A proline in a loop of the CSD domain-containing protein from an Acidobacteriota bacterium lay at the centre of the site addressed by this nanobody. All structures were computed, and the effect of each mutant was judged by prediction rather than measured.

Target sequence: MKDSGFVKALKDMNLRYPEGKITNFFPEKGYGFITNQKGEKIFFFLPEVDTMGCRIEDIRKGMRVGYDVSLTAKGRRISRMKILSEH

Starting nanobody: QVQLVESGGGLVQAGGSLRLSCAASGFSISGSDARWYRQAPGKEREWVAAILGSEGFTYYADSVKGRFTISRDNAKNTVYLQMNSLKPEDTAVYYCNVKDYSNRYYSASYWGQGTQVTVSA

The two are predicted to dock like this:
Amino acid sequence: MKDSGFVKALKDMNLRYPEGKITNFFPEKGYGFITNQKGEKIFFFLPEVDTMGCRIEDIRKGMRVGYDVSLTAKGRRISRMKILSEH
Amino acid sequence: QVQLVESGGGLVQAGGSLRLSCAASGFSISGSDARWYRQAPGKEREWVAAILGSEGFTYYADSVKGRFTISRDNAKNTVYLQMNSLKPEDTAVYYCNVKDYSNRYYSASYWGQGTQVTVSA
Repeated sequence: MKDSGFVKALKDMNLRYPEGKITNFFPEKGYGFITNQKGEKIFFFLPEVDTMGCRIEDIRKGMRVGYDVSLTAKGRRISRMKILSEH
Repeated sequence: QVQLVESGGGLVQAGGSLRLSCAASGFSISGSDARWYRQAPGKEREWVAAILGSEGFTYYADSVKGRFTISRDNAKNTVYLQMNSLKPEDTAVYYCNVKDYSNRYYSASYWGQGTQVTVSA
């Protein structure tokens, strides 16, 4: 069974994503927070996240990201992120 | 042809152990992200464990920490899930998922067909 993220990512390039910055990141623990323009912190946990256009090992605190959230039983959590810049 | 094949499932008594394998062909698992999920009857699929990136950091759902170990053998192109101290609650079909980052603009995600694990009381 195959899930082709390439076609989906191309279609999603025309969608507006909310933007934020990775403000806390603990790579050995695999979690961090994205702070959006309203100052809200949104939890992410790398096993749950589809990172578009980068390897997980390249993710760093301070990167600006476009992101998508899912509403889960535990609340809003990041489901997808696209790296926009390192700073 | 890209393929993931899970194996190693079966029936086991509570307290027992099983080792699941996820053998990949058609691409290299080196530097890819590998995850195990499980789905019990009537429940949504849930994440169990992950081994991410070339550094191979590992992560576990709270329900399996200390009992399950994910590992990766790049030479055999295979991901493993060692399951110890099994409980009836671990009964599920287990699925391997591997995300390939070879294209800079997208990721490709592959799933196996699943392997049944049944833990009797």

Residues are numbered sequentially along each chain. Initially, target Pro47 was surrounded by binder Arg35 (CDR1), Trp47 (framework), and Ala50, Leu52 and Tyr59 (CDR2), while CDR3 reached target Asp50, Cys54 and Arg55. Each mutant was built on and compared with the running best, beginning with this design.

## Mutant 1: D33R+Y59E+Y106E

Binder Tyr59 had hydrogen-bonded to the target's Pro27 backbone and rested against Lys29, Gly30, Phe45 and Pro47. Binder Asp33 had grazed target Ile56, and Tyr106 had met target Phe6. Predicted binding was greatly reduced, and no reliable pose emerged. A carboxylate probably substituted poorly for the ring at position 59, although the other substitutions may have contributed.

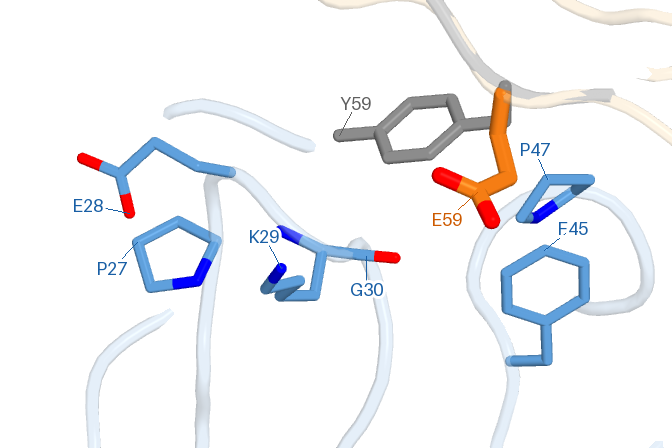
Y59E overlaid on the earlier pose, with the old side chain gray, the new one orange, and target residues including Pro27, Phe45 and Pro47 blue. These views use one predicted model apiece and draw its polar contacts as dashes; the text counts only contacts that most of the models share.

## Mutant 2: D33I+R35Y+Y101L

Besides Asp33, this mutant replaced binder Arg35, which hydrogen-bonded to the backbone of target Leu46 and Pro47, and Tyr101, which lay against target Cys54 and Arg55. The predicted effect was strongly negative, leaving the nanobody's placement uncertain. Tyrosine plausibly could not reproduce arginine's spread of hydrogen-bond donors.

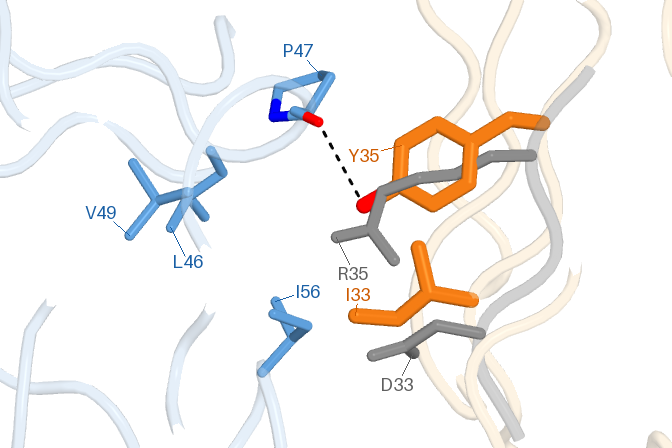
R35Y and D33I beside target Leu46, Pro47, Val49 and Ile56.

## Mutant 3: A50E+S107R

Binder Ala50 had sat against target Pro47, and Ser107 in CDR3 had hydrogen-bonded to target Asp50. The pair was expected to reduce affinity sharply. No dependable structure resulted, but burying a charge beside the proline was one possible cause.

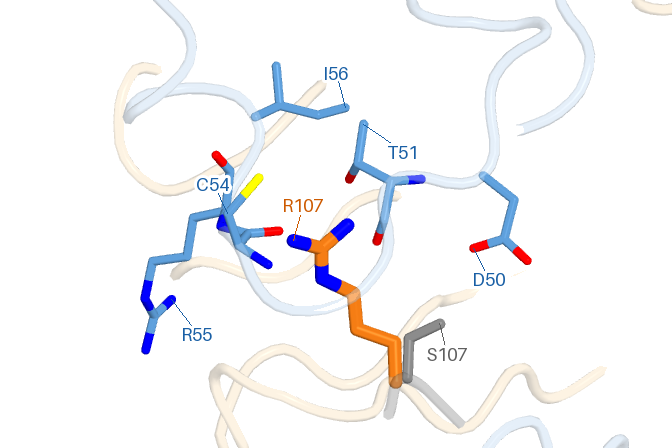
S107R overlaid on the earlier pose near target Asp50, Thr51 and Arg55.

## Mutant 4: Y59W+R104E

Binder Tyr59 had bridged target Pro27 and Phe45, whereas Arg104 in CDR3 only brushed target Gly53. These substitutions were predicted to impair binding severely, with no settled pose. The larger indole may have fitted the tyrosine's niche poorly, though the charge reversal could also have mattered.

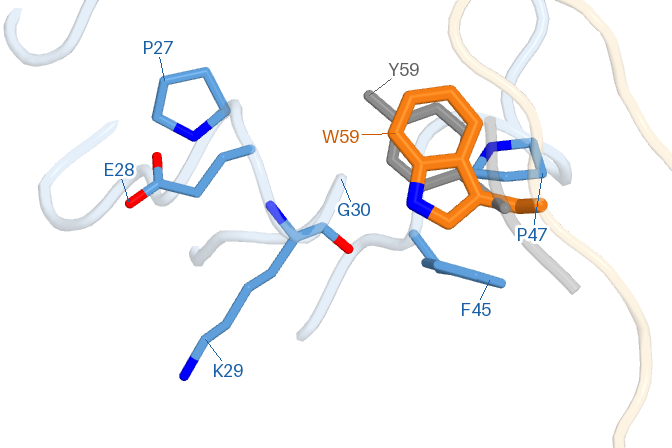
Y59W among target Pro27 to Gly30, Phe45 and Pro47.

## Mutant 5: Y59V+K99H

Binder Tyr59 was replaced together with Lys99 in CDR3, which formed a salt bridge to target Asp50 and a hydrogen bond to the Thr51 backbone. Predicted binding fell steeply, and new contacts could not be assigned. Valine probably lacked the necessary reach, while the shorter, mostly neutral histidine was unlikely to keep the salt bridge.

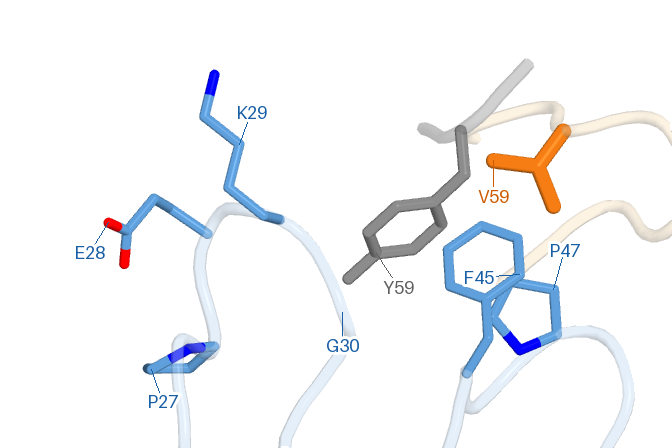
Y59V facing target Pro27 to Gly30, Phe45 and Pro47.

## Mutant 6: A50Y+F57R

In CDR2, Ala50 had contacted target Pro47, and Phe57 target Glu28. Predicted binding was essentially unchanged, so the starting design was retained. In a shifted pose, Tyr50 touched target Leu46, Pro47 and Ile56, and Arg57 met target Pro27. However, binder Leu52 lost target Leu46 and Pro47, and Tyr59 lost target Phe45, suggesting that gains and losses cancelled.

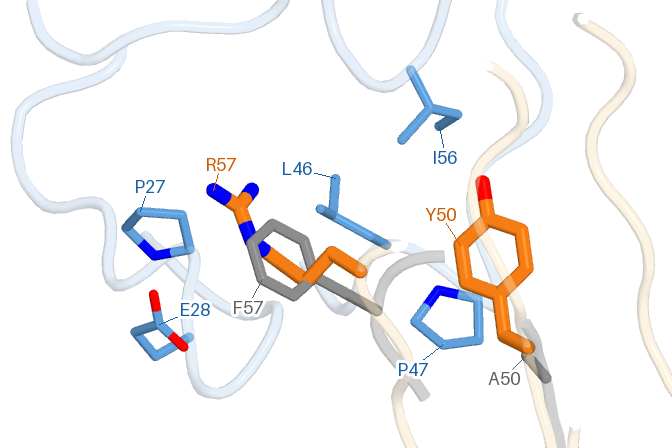
A50Y and F57R with target Pro27, Glu28, Leu46, Pro47 and Ile56.

## Mutant 7: L52R+S54T

Binder Leu52 had nestled against target Leu46, Pro47 and Ile56, while Ser54 hydrogen-bonded to target Glu57 through both backbone and side chain. A large loss of affinity was predicted, without a trustworthy pose. Arginine's charge likely suited the nonpolar patch poorly, although threonine's branch was not tested separately.

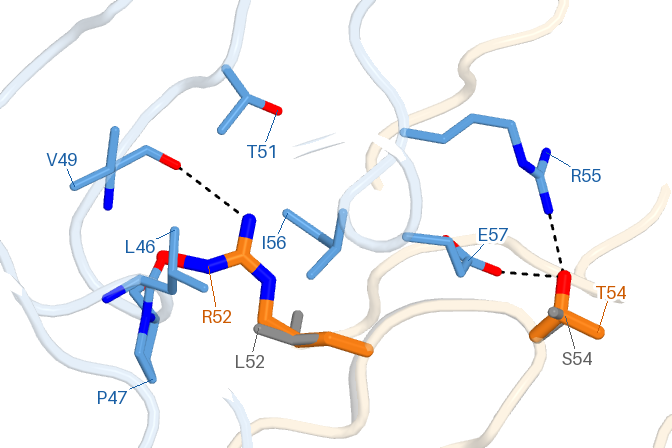
L52R and S54T near target Leu46, Pro47, Ile56 and Glu57.

## Mutant 8: Y101F+A108Y

In CDR3, Tyr101 had leaned on target Cys54 and Arg55, and Ala108 had scarcely reached target Asp3. Predicted binding was improved, and this mutant became the running best. Phe101 kept the tyrosine's contacts and added target Gly53, whereas Tyr108 found no consistent partner. The ring may have seated better without its hydroxyl, but neither substitution was isolated.

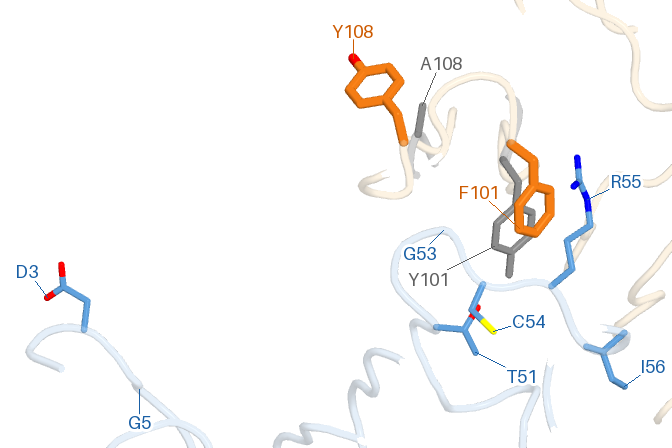
Y101F and A108Y with target Asp3, Gly53, Cys54 and Arg55.

## Mutant 9: R35L+S54T+Y59F

Each replaced binder residue had made hydrogen bonds: Arg35 to the backbone of target Leu46, Pro47 and now Val49, Ser54 to target Glu57, and Tyr59 to target Pro27. The combination was predicted to impair binding greatly, and the complex was poorly defined. Removing donors to the target backbone was a likely explanation.

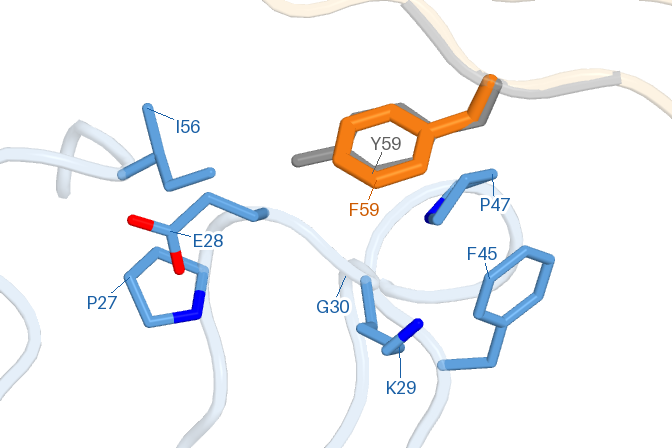
Y59F overlaid on the earlier pose beside target Pro27, Phe45 and Pro47.

## Mutant 10: Y106S+S107A

In the running best, Tyr106 had no persistent target contact, and Ser107 only skimmed target Met52 and Gly53. The predicted effect was positive, and both substitutions were carried forward. Ser106 lightly touched target Val7, Lys11, Met52 and Gly53. The backbone of target Met52 gained hydrogen bonds to the binder's Ala107 backbone and to Lys99, so smaller side chains may have let CDR3 settle closer.

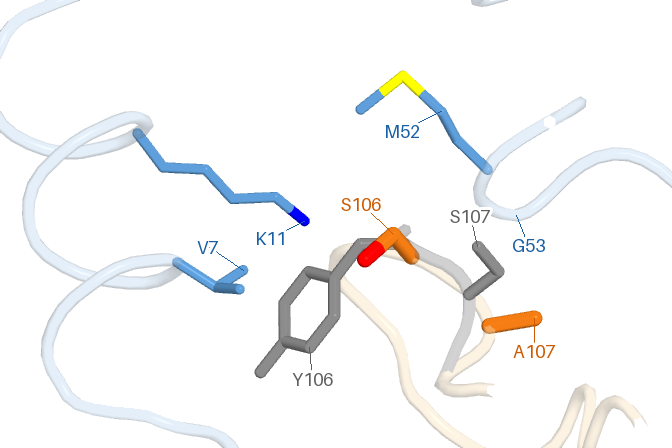
Y106S and S107A near target Val7, Lys11, Met52 and Gly53, with the old binder overlaid on the new pose.

## Mutant 11: L52G+G53A+F57Q

Binder Leu52 had covered target Leu46, Pro47 and Ile56, binder Gly53 had grazed target Ile56 and Glu57, and Phe57 had lain against target Pro27 and Glu28. Predicted binding was much reduced, and no convincing arrangement was found. The loss of nonpolar surface from CDR2 was probably responsible.

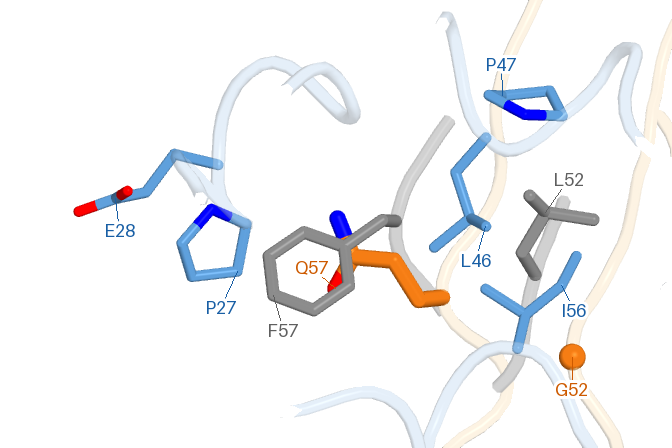
L52G and F57Q with target Pro27, Glu28, Leu46, Pro47 and Ile56.

## Mutant 12: R35A+F57V+F101K

Binder Arg35 had held the backbone around target Pro47, with Phe57 against target Pro27 and Glu28 and Phe101 along target Gly53 to Arg55. Affinity was expected to drop substantially, and the pose was unresolved. Lost hydrogen bonds and aromatic packing may have combined with repulsion between Lys101 and target Arg55.

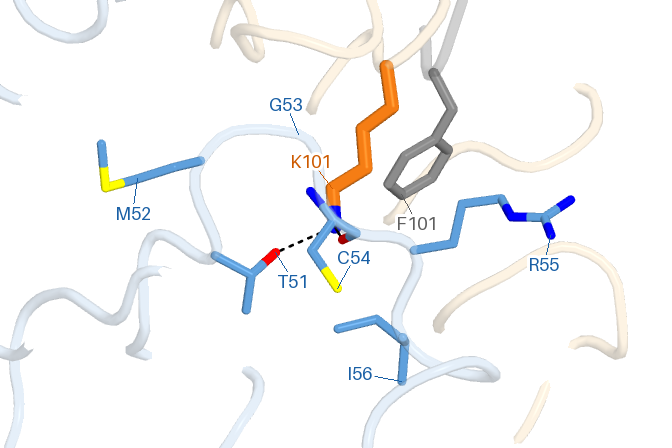
F101K beside target Thr51 to Ile56.

## Mutant 13: E55R+S106G+Y108R

The replaced binder residues had made only glancing contacts: Glu55 (CDR2) with target Glu57, Ser106 with target Val7, Lys11, Met52 and Gly53, and Tyr108 with target Ser4. The mutant was predicted to improve binding and became the running best. Binder Arg55 only brushed target Glu57, and Gly106 and Arg108 had no stable partners. The contacts did not explain the gain, though better charge complementarity near target Glu57 was possible.

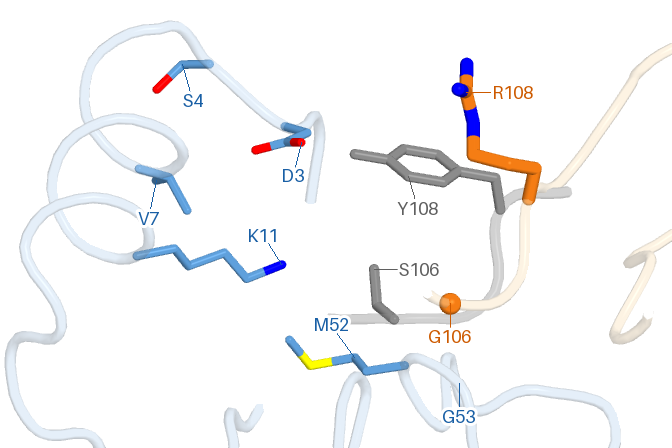
S106G and Y108R with target Asp3, Ser4, Val7, Lys11, Met52 and Gly53.

## Mutant 14: L52F+F57Y

Binder Leu52 had contacted target Leu46 and Pro47, and Phe57 target Pro27, Glu28 and Ile56. Predicted binding was reduced. Phe52 and binder Asp33 now engaged target Ile56, but Tyr57 no longer did, and packing was lost between Arg35 and target Pro47 and between Phe101 and target Gly53. Extra bulk in CDR2 may have unsettled the other loops.

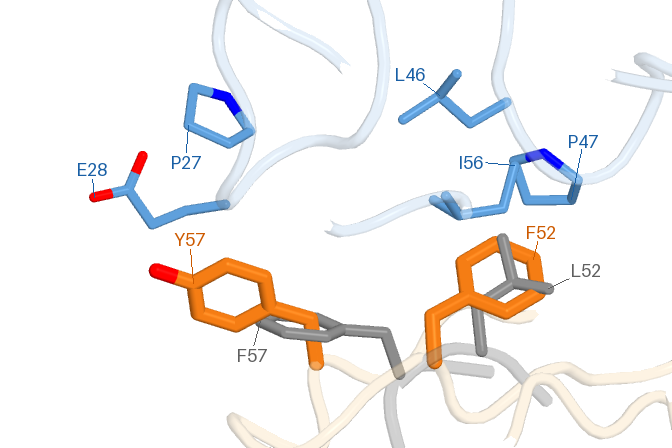
L52F and F57Y against target Pro27, Glu28, Leu46, Pro47 and Ile56.

## Mutant 15: R35M+F57E+Y59F

Binder Arg35 and Tyr59 had hydrogen-bonded to the target backbone, and Phe57 had adjoined target Pro27, Glu28 and Ile56. The predicted effect was heavily negative, with no credible pose. Neither methionine nor phenylalanine could supply those bonds, and the new glutamate may have repelled target Glu28.

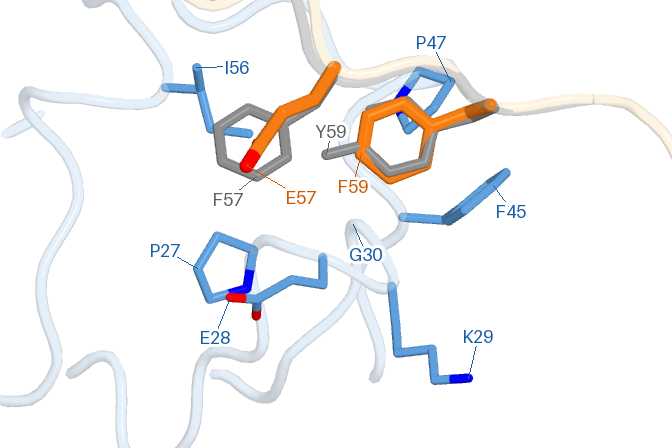
Y59F and F57E overlaid on the earlier pose near target Pro27, Glu28, Phe45 and Ile56.

## Mutant 16: S54P+R55K+Y59L

The backbone of binder Ser54 had hydrogen-bonded to target Glu57, which binder Arg55 grazed, while Tyr59 spanned target Pro27 and Phe45. These substitutions were expected to reduce affinity greatly, and the binding mode was unclear. Proline lacks a backbone NH and leucine a hydroxyl, so both hydrogen bonds were probably forfeited.

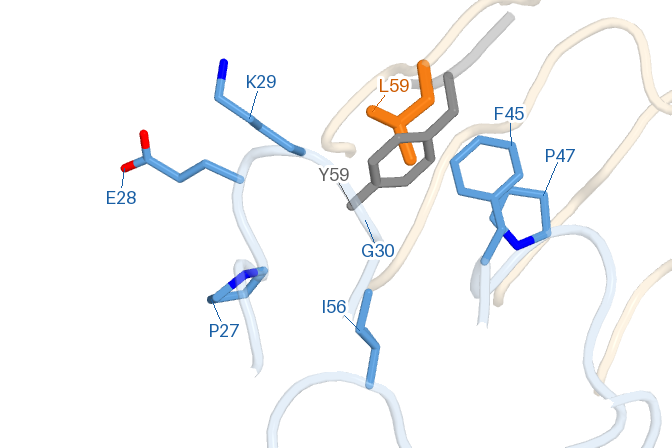
Y59L among target Pro27 to Gly30, Phe45 and Pro47.

## Mutant 17: R35I+F57N

Binder Arg35 had bonded to the backbone of target Leu46, Pro47 and Val49, and Phe57 had touched target Pro27, Glu28 and Ile56. Predicted binding was sharply reduced, and the nanobody could not be placed reliably. Isoleucine's inability to donate side-chain hydrogen bonds may have compounded the loss of the aromatic ring.

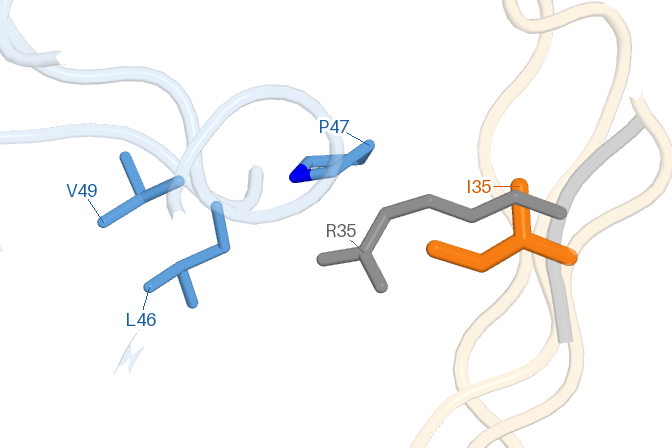
R35I beside target Leu46, Pro47 and Val49.

## Final design and preferences of the site

Mutant 13 was the overall best, carrying E55R+Y101F+Y106G+S107A+A108R relative to the start. Its predicted binding was greatly improved, although the modelled interface was only moderately confident.

Final sequence: QVQLVESGGGLVQAGGSLRLSCAASGFSISGSDARWYRQAPGKEREWVAAILGSRGFTYYADSVKGRFTISRDNAKNTVYLQMNSLKPEDTAVYYCNVKDFSNRYGARSYWGQGTQVTVSA

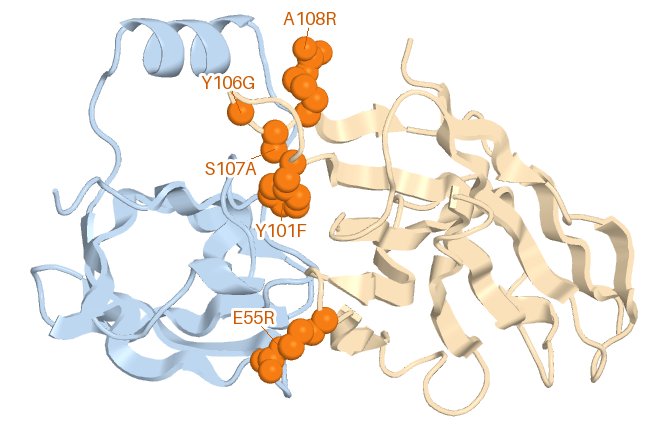
The final complex, with the target pale blue, the binder pale orange, and side chains that differ from the start as orange spheres.

The predictions favored enclosing target Pro47 with nonpolar binder residues (Trp47, Ala50 and Leu52) alongside donors to the target backbone: a long arginine at position 35 and a tyrosine, offering both ring and hydroxyl, at 59. Every mutant replacing either donor fared far worse, although each carried other substitutions. Around this core, the favored binder had Lys99 paired with target Asp50, a backbone hydrogen bond from position 54 to target Glu57, and phenylalanines at 57 and 101, though A50Y+F57R was tolerated.

Predicted gains came at the periphery, from combinations that removed the hydroxyl at binder position 101, placed small residues at 106 and 107, and added arginines at 55 and 108. The predictions disfavored combinations that put charge beside target Pro47, shrank or enlarged binder Leu52, or removed the hydrogen bonds to the target backbone.